Researcher: The target is a bacterial transcriptional regulator of the PadR-like family: MADVAQLSTGLRRGTLEFCVLAMVEHEDRYGTEIVRRLGDEPNLAASEGTIYPLLSRLRRAGWLDSKWSESPSGPPRRYYALTDDGRSALTHFRAEWTSFRQTVDRLVGTGEQ

The starting minibinder is: GYVTMSVTDKDGNRYSFEIPEEDAESMNREYVIFYIDLDPDDNIVYITVLWRDRSTGEWKSYDAEVTLEQ

Folding the sequences together gives this model.
Amino acid sequence: MADVAQLSTGLRRGTLEFCVLAMVEHEDRYGTEIVRRLGDEPNLAASEGTIYPLLSRLRRAGWLDSKWSESPSGPPRRYYALTDDGRSALTHFRAEWTSFRQTVDRLVGTGEQ
Amino acid sequence: GYVTMSVTDKDGNRYSFEIPEEDAESMNREYVIFYIDLDPDDNIVYITVLWRDRSTGEWKSYDAEVTLEQ
């Protein structure tokens, strides 16, 4: 039988990718900043162990690009930028999410009064 | 060509990957860093090798991935 925690994990994993893309839509960000900000969101259950592999997967997909920035106190830090393909994926997600969310809310009764 | 490198994570798991021979030969061994990120859902380990080039002093990197088999 299906594990409720596993179903919740799958839903978060499927949407977390686009939360990351949105975070770099208007400015490039260090990986550490992405981890910190998403970790501050209690309903995302995002951690370093979840977010760093996700960043690598998004680079592999061609949706993020990365560069290394010099650091005076240690090794360089990696930062991420949204690619044109990533911007297209995010735009597509926004359109589909709006329709999908409204349908789910209507059918399961989670919408606002 | 390519040569094989191995890295061990904090839990003792060892991963082997291929890297261009020129990159491996350029490494200043005192300035090599490995980042290892496991994605258990896809059975992939993402590995980043970050090093100083011994001749230029510049930081260089190489990204590899290892698919884990059952």
């Amino acid at each position: 039988m299906a594990d409720v925690a596993q179903l919740s994990t799958g839903l978060r994993r499927g949407t977390l990718e686009f939360c990351v893309l949105a975070m770099v839509e208007h400015e490039d960000r260090y990986g550490t900043e992405i981890v910190r900000r998403l970790g501050d969101e209690p309903n995302l259950a995002a951690s370093e162990g979840t977010i760093y592999p996700l960043l690598s997967r998004l680079r592999r997909a061609g949706w993020l690009d990365s560069k290394w920035s010099e650091s005076p106190s240690g090794p360089p830090r990696r930062y991420y930028a949204l690619t044109d393909d990533g911007r297209s994926a995010l735009t597509h997600f926004r359109a589909e999410w709006t329709s999908f969310r409204q349908t789910v809310d209507r059918l399961v009764g989670t919408g606002e009064q | 060509g390519y040569v094989t490198m191995s890295v061990t994570d904090k839990d003792g798991n060892r991963y082997s990957f291929e890297i261009p021979e020129e990159d491996a030969e350029s490494m200043n061994r005192e300035y090599v860093i490995f980042y290892i990120d496991l994605d258990p859902d896809d059975n992939i380990v993402y590995i980043t090798v970050l090093w100083r080039d011994r001749s230029t002093g510049e930081w260089k990197s190489y990204d590899a991935e290892v698919t884990l088999e059952q």

Modeller: Every structure and outcome here comes from comparing computed models, and none is measured.

Researcher: How do the binder mutations aspartate 41 to glycine and aspartate 42 to leucine together affect recognition of the target?

Modeller: Predicted recognition suffers badly. Both loop aspartates form salt bridges with the target's Arg13, and Asp42 also pairs with Arg57. Without them the binder has no reliable placement. The starting pose probably depends on this charge pairing, though the two mutations' effects can't be separated.

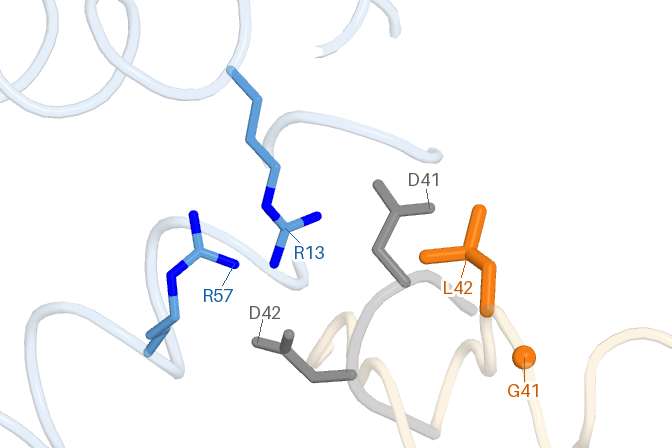
Aspartate 41 to glycine and aspartate 42 to leucine, overlaid on the earlier pose near Arg13 and Arg57, with old side chains gray, new ones orange and target residues blue. Here and below, any dashes link polar atoms that lie close in one sampled model; the text counts only contacts that most of the models share.

Researcher: Would you expect tyrosine 46 to isoleucine to help the binder engage?

Modeller: No, it should hinder engagement. From strand 4, the tyrosine lies against the target's Pro53, Ser56 and Arg57, whereas isoleucine reaches only Ser56. The binder's Asp37 also loses its packing. New salt bridges to the target's Arg60 apparently can't make up for the broad ring.

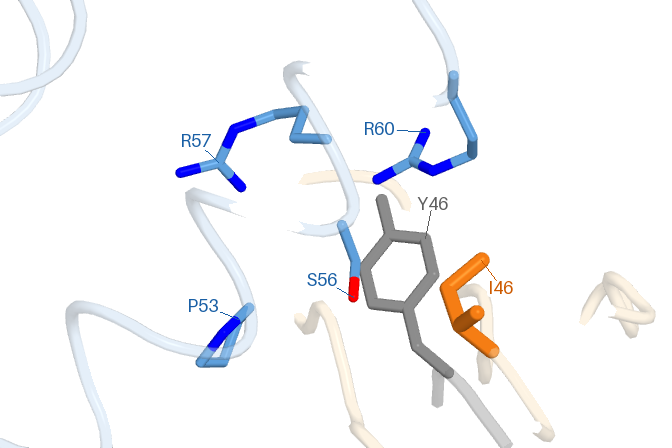
Tyrosine 46 to isoleucine, with the target's Pro53, Ser56, Arg57 and Arg60.

Researcher: My colleague thinks aspartate 37 to proline binds more poorly than the baseline. Is that true?

Modeller: Yes, the prediction is far poorer. Asp37, in strand 3, rests against the target's Tyr52 and Pro53, and with proline no dependable pose emerges. Proline lacks a backbone NH and may distort the strand.

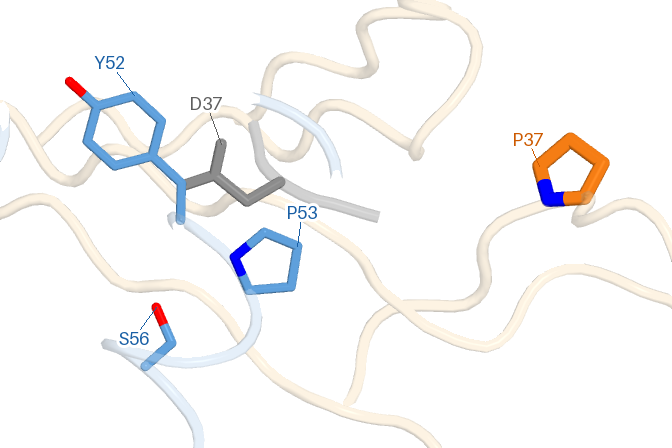
Aspartate 37 to proline, overlaid on the earlier pose beside the target's Tyr52, Pro53 and Ser56.

Researcher: Is aspartate 39 to tyrosine an improvement?

Modeller: No, it's a predicted step backward. Asp39 touches the target's Pro53 and pairs with Arg13 and Arg57. A neutral ring can't supply those salt bridges, which may be why the binder's position becomes uncertain.

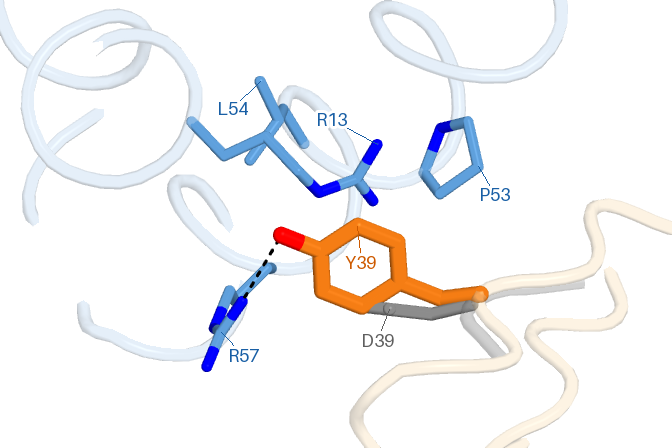
Aspartate 39 to tyrosine, with the target's Arg13, Pro53, Leu54 and Arg57.

Researcher: With aspartate 37 to tyrosine and proline 40 to glutamate, is binding tightened or loosened?

Modeller: Tightened, by the look of the models, so this becomes the baseline. Tyr37 lies against the target's Glu48 and Tyr52, and Glu40 reaches Ser47, where proline had no consistent contact.

The binder also shifts. Its Leu38 makes a backbone-to-backbone hydrogen bond with the target's Gly49, its Val45 packs there too, and its Tyr35 hydrogen-bonds to the backbone of the target's Pro76. Meanwhile, the binder's Asp39 leaves Pro53 and Arg57, and its Asp41 stops packing against Arg13. An aromatic ring plausibly suits the helix surface around Tyr52, but this candidate alone can't divide the credit.

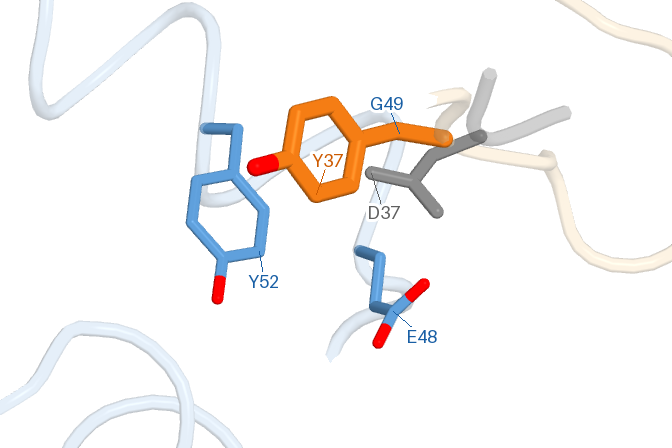
Aspartate 37 to tyrosine, with the old binder overlaid on the new pose beside the target's Glu48, Gly49 and Tyr52.

Researcher: Could you help me understand the effect of isoleucine 36 to leucine?

Modeller: Predicted recognition improves, and Leu36 joins the baseline. Either side chain only grazes the target's Glu48, so the contacts don't explain the gain. Leucine might settle strand 3 better within the binder.

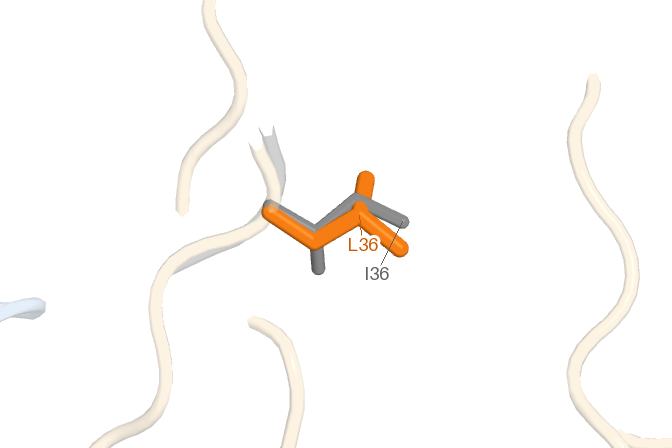
Isoleucine 36 to leucine, with no target residue close enough to draw.

Researcher: Would you expect aspartate 39 to asparagine with leucine 50 to proline to help?

Modeller: No, they should hinder engagement severely. Asp39 now only brushes the target's Ser47, while asparagine packs against Gly49 and hydrogen-bonds to its backbone. Pro50 keeps leucine's contacts with the target's Trp68 and Pro76. However, the binder's Leu38 and Val45 lose Gly49, and its Tyr46 loses Tyr52. Proline may disturb strand 4, though either mutation could be responsible.

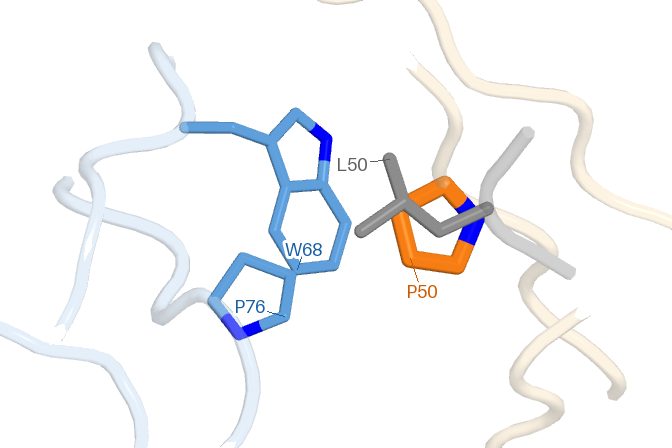
Leucine 50 to proline, with the target's Trp68 and Pro76.

Researcher: Is my colleague right that glutamate 65 to threonine weakens binding?

Modeller: No, predicted binding is comparable, and the baseline stays. Glu65, in strand 5, pairs with the target's Arg60 in the starting pose, but in the current one neither it nor threonine has a lasting partner.

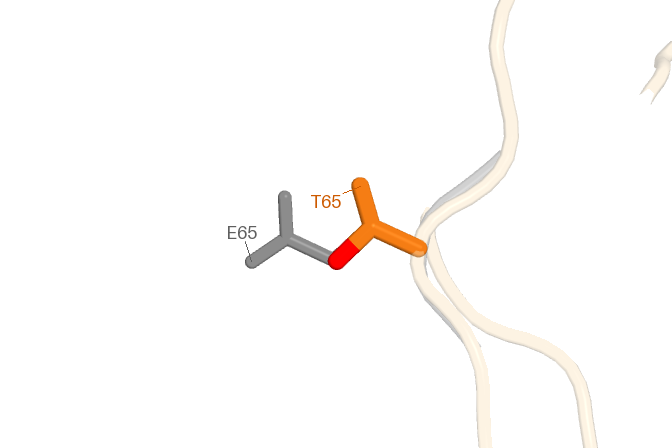
Glutamate 65 to threonine, with no target residue near enough to show.

Researcher: Does glutamate 18 to threonine improve on the baseline?

Modeller: No, it's computed to be on par, so Glu18 remains. Neither residue makes regular contact with the target from this strand 2 position.

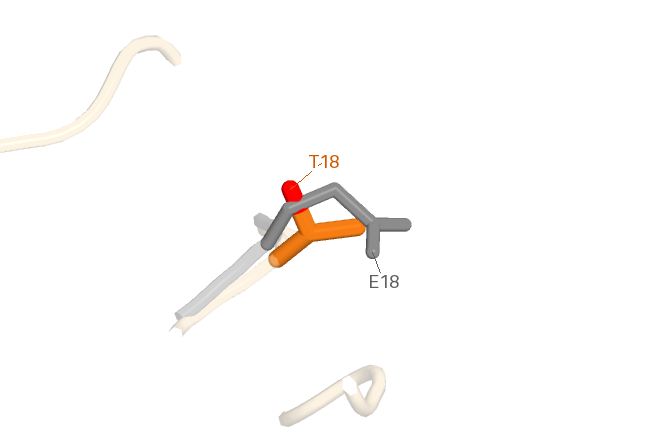
Glutamate 18 to threonine, with no target residue in drawing range.

Researcher: Does tyrosine 37 to asparagine tighten or loosen binding?

Modeller: It loosens it greatly in the prediction. The ring that covers the target's Glu48 and Tyr52 is gone, and the binder finds no convincing pose. A small polar side chain seems unable to fill that space.

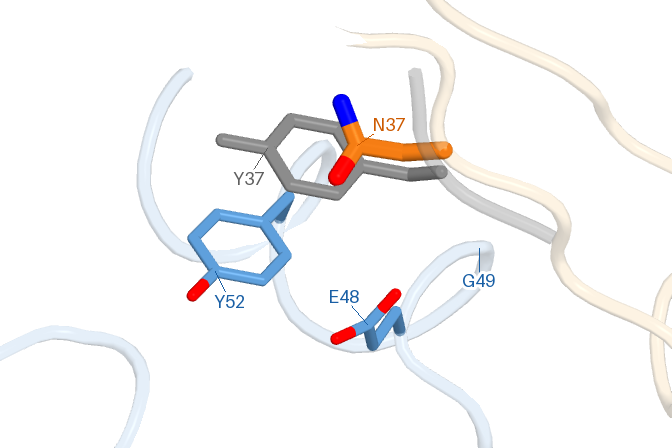
Tyrosine 37 to asparagine, overlaid on the earlier pose with the target's Glu48, Gly49 and Tyr52.

Researcher: What does aspartate 42 to glutamate do to recognition?

Modeller: Predicted recognition suffers. Asp42 has no regular partner in the baseline, while the longer glutamate pairs with the target's Arg13, as does the binder's Asp39. But the binder shifts: its Tyr37 trades the target's Glu48 for Pro53, and its Tyr35 loses Pro75 and the hydrogen bond to Pro76. The salt bridges seem to come at the cost of a better fit.

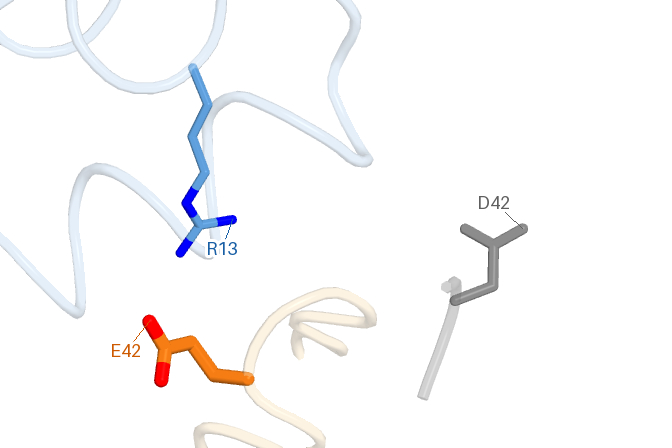
Aspartate 42 to glutamate, with the old binder overlaid on the new pose near the target's Arg13.

Researcher: Should asparagine 28 to aspartate with isoleucine 44 to valine help engagement?

Modeller: No, they're expected to hinder it badly. Neither loop position holds a contact with the target, before or after. Yet the binder moves, its Asp39 pairing with the target's Arg57 while its Tyr35 loses Pro75 and Pro76 and its Tyr37 loses Glu48. The contacts don't reveal why it moves.

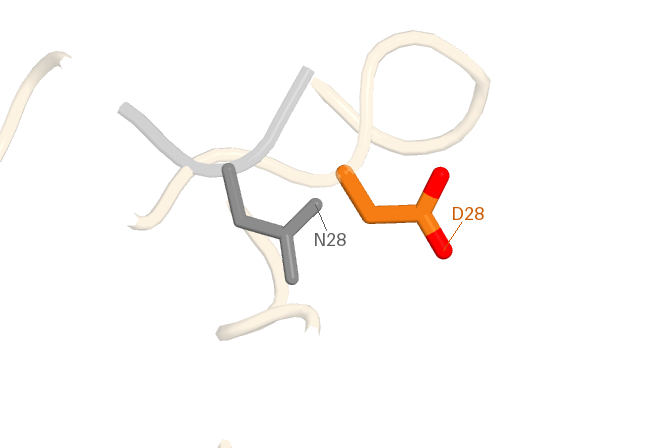
Asparagine 28 to aspartate, with no target residue close enough to draw.

Researcher: My colleague suspects that aspartate 41 to glutamate with glutamate 69 to proline binds more poorly. What's your opinion?

Modeller: The models side with your colleague. Glu41 gains packing and a salt bridge with the target's Arg13, where Asp41 has no stable contact. Position 69 stays out of contact. The pose shifts, again breaking the binder's Tyr35 and Tyr37 contacts with the target's Pro75, Pro76 and Glu48. This resembles the Glu42 candidate, although Pro69 could contribute.

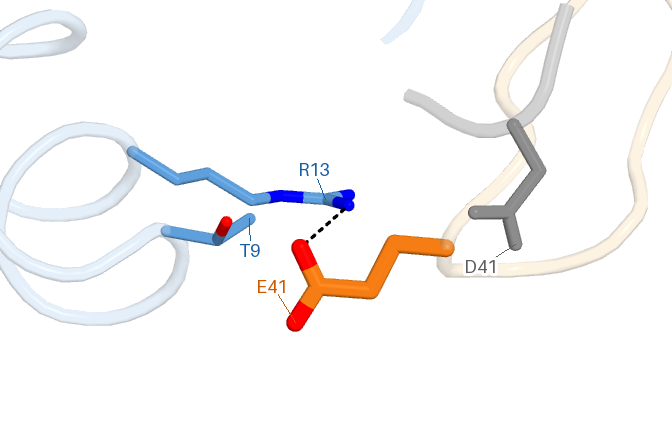
Aspartate 41 to glutamate, with the old binder overlaid on the new pose near the target's Thr9 and Arg13.

Researcher: Is leucine 38 to phenylalanine with arginine 52 to tyrosine an improvement?

Modeller: No, it's modelled as a step backward. Phe38 only skims the target's Gly49 and Pro53, without leucine's backbone hydrogen bond. The binder's Arg52 forms a salt bridge with the target's Glu70, which tyrosine can't replace. In the shifted pose, the binder's Tyr35 also leaves Trp68, Pro75 and Pro76. Either mutation could account for the decline.

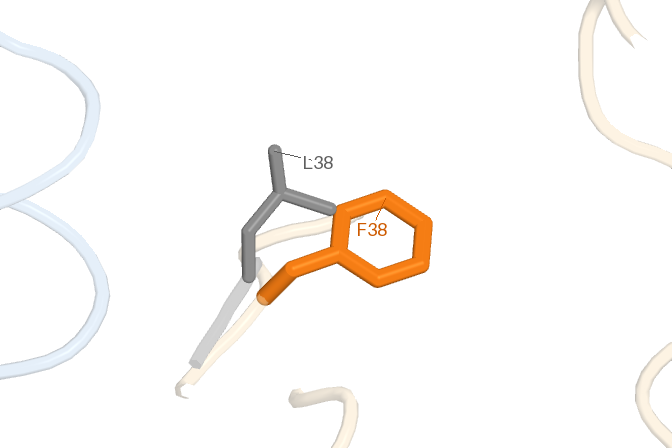
Leucine 38 to phenylalanine, with the old binder overlaid on the new pose and no target residue near enough to show.

Researcher: With leucine 36 to valine and glutamate 40 to lysine, is binding tightened or loosened?

Modeller: Loosened, according to the prediction. Val36 loses leucine's faint contact with the target's Glu48, and Lys40 loses glutamate's contact with Ser47. The binder's Asp39 returns to the target's Arg13 and Arg57 as its Tyr35 and Tyr37 slip from their places. The charge reversal may matter, but so may valine, which is beta-branched like the less favored isoleucine.

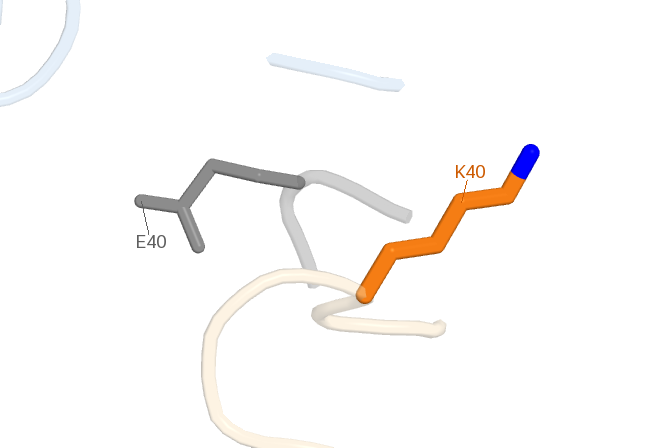
Glutamate 40 to lysine, with the old binder overlaid on the new pose and no target residue in drawing range.

Researcher: How do aspartate 39 to tryptophan and serine 61 to alanine affect recognition?

Modeller: It suffers in the models. Where aspartate brushes the target's Ser47, tryptophan packs against Pro53, Leu54 and Arg57. Ala61 still touches the target's Trp68 but lacks the hydroxyl that hydrogen-bonds to it. The binder moves, and its Tyr35 loses Trp68, Pro75 and Pro76. The added packing apparently doesn't repay those losses.

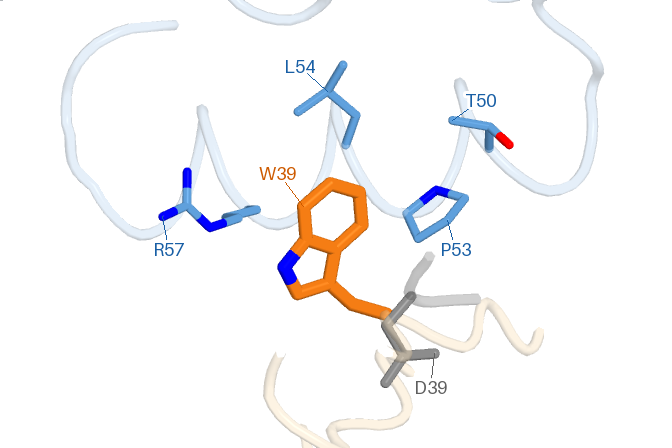
Aspartate 39 to tryptophan, with the old binder overlaid on the new pose beside the target's Thr50, Pro53, Leu54 and Arg57.

Researcher: Would you expect tyrosine 46 to glutamine to help?

Modeller: No, it should hinder engagement. In the baseline, Tyr46 packs against the target's Tyr52 and Pro53 and hydrogen-bonds to Ser56. Glutamine hardly reaches any of them, and the decline comes despite the binder's Glu65 pairing with Arg60 again. Since isoleucine also falls short, the ring's size and shape probably matter.

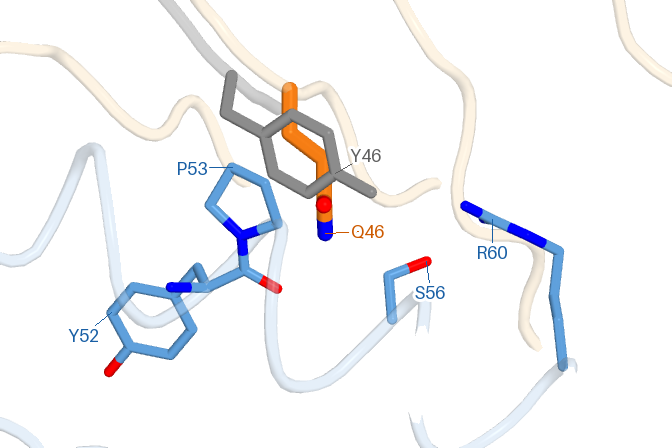
Tyrosine 46 to glutamine, with the target's Tyr52, Pro53, Ser56 and Arg60.

Researcher: Is it true, as my colleague thinks, that tyrosine 37 to aspartate binds more poorly than the baseline?

Modeller: Yes, far more poorly by prediction. Aspartate touches the target's Tyr52 and Pro53 instead of Glu48 and Tyr52. The binder slides toward its starting arrangement, with its Asp39 and Tyr46 back on Arg57, and its Tyr35 loses Trp68, Pro75 and Pro76. Glu40 and Leu36 are still present, so this suggests that Tyr37 is needed to hold the newer pose.

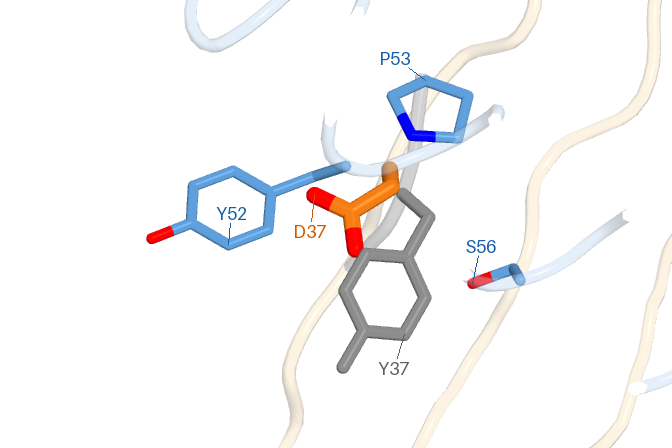
Tyrosine 37 to aspartate, with the old binder overlaid on the new pose beside the target's Tyr52, Pro53 and Ser56.

Researcher: Which design is best overall?

Modeller: The one carrying isoleucine 36 to leucine, aspartate 37 to tyrosine and proline 40 to glutamate. It is predicted to bind far better than the start, with a confidently modelled interface: GYVTMSVTDKDGNRYSFEIPEEDAESMNREYVIFYLYLDEDDNIVYITVLWRDRSTGEWKSYDAEVTLEQ

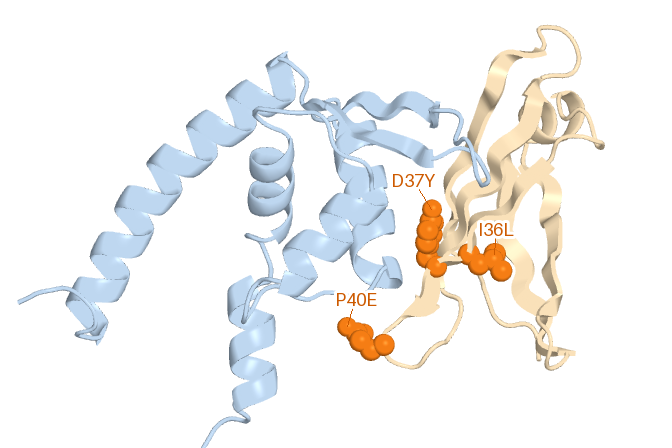
The final complex, with the target pale blue, the binder pale orange and the side chains that differ from the start as orange spheres.

Researcher: What does this target want from a binder?

Modeller: The predictions favor a sheet that spans two patches. On the target's helical surface from Glu48 to Ser56, they favor tyrosines at binder positions 37 and 46, the best-supported choices. Beside these, the binder's Leu38 backbone and small hydrophobic Val45 meet Gly49, and its Glu40 meets Ser47. Leucine is preferred at 36, for unclear reasons.

The target's Trp68, Pro75 and Pro76 are covered by the binder's largely hydrophobic or aromatic Ile33, Tyr35, Thr48, Leu50 and Trp59. Hydrogen bonds run from the binder's Tyr35 to the Pro76 backbone, from Ser61 to Trp68 and from Trp59 to Glu70. The binder's Arg52 pairs with the target's Glu70, and its Asp63 with Arg59 and Arg78. None of this second group is tested alone, while binder positions 18 and 65 tolerate threonine.

The predictions argue against prolines within the contacting strands and against smaller replacements for Tyr37 or Tyr46. They also discourage chasing salt bridges with the target's Arg13 and Arg57. Those appear to support the starting pose, but candidates that regain them lose Tyr35's hold on the Pro75 and Pro76 loop and fare worse.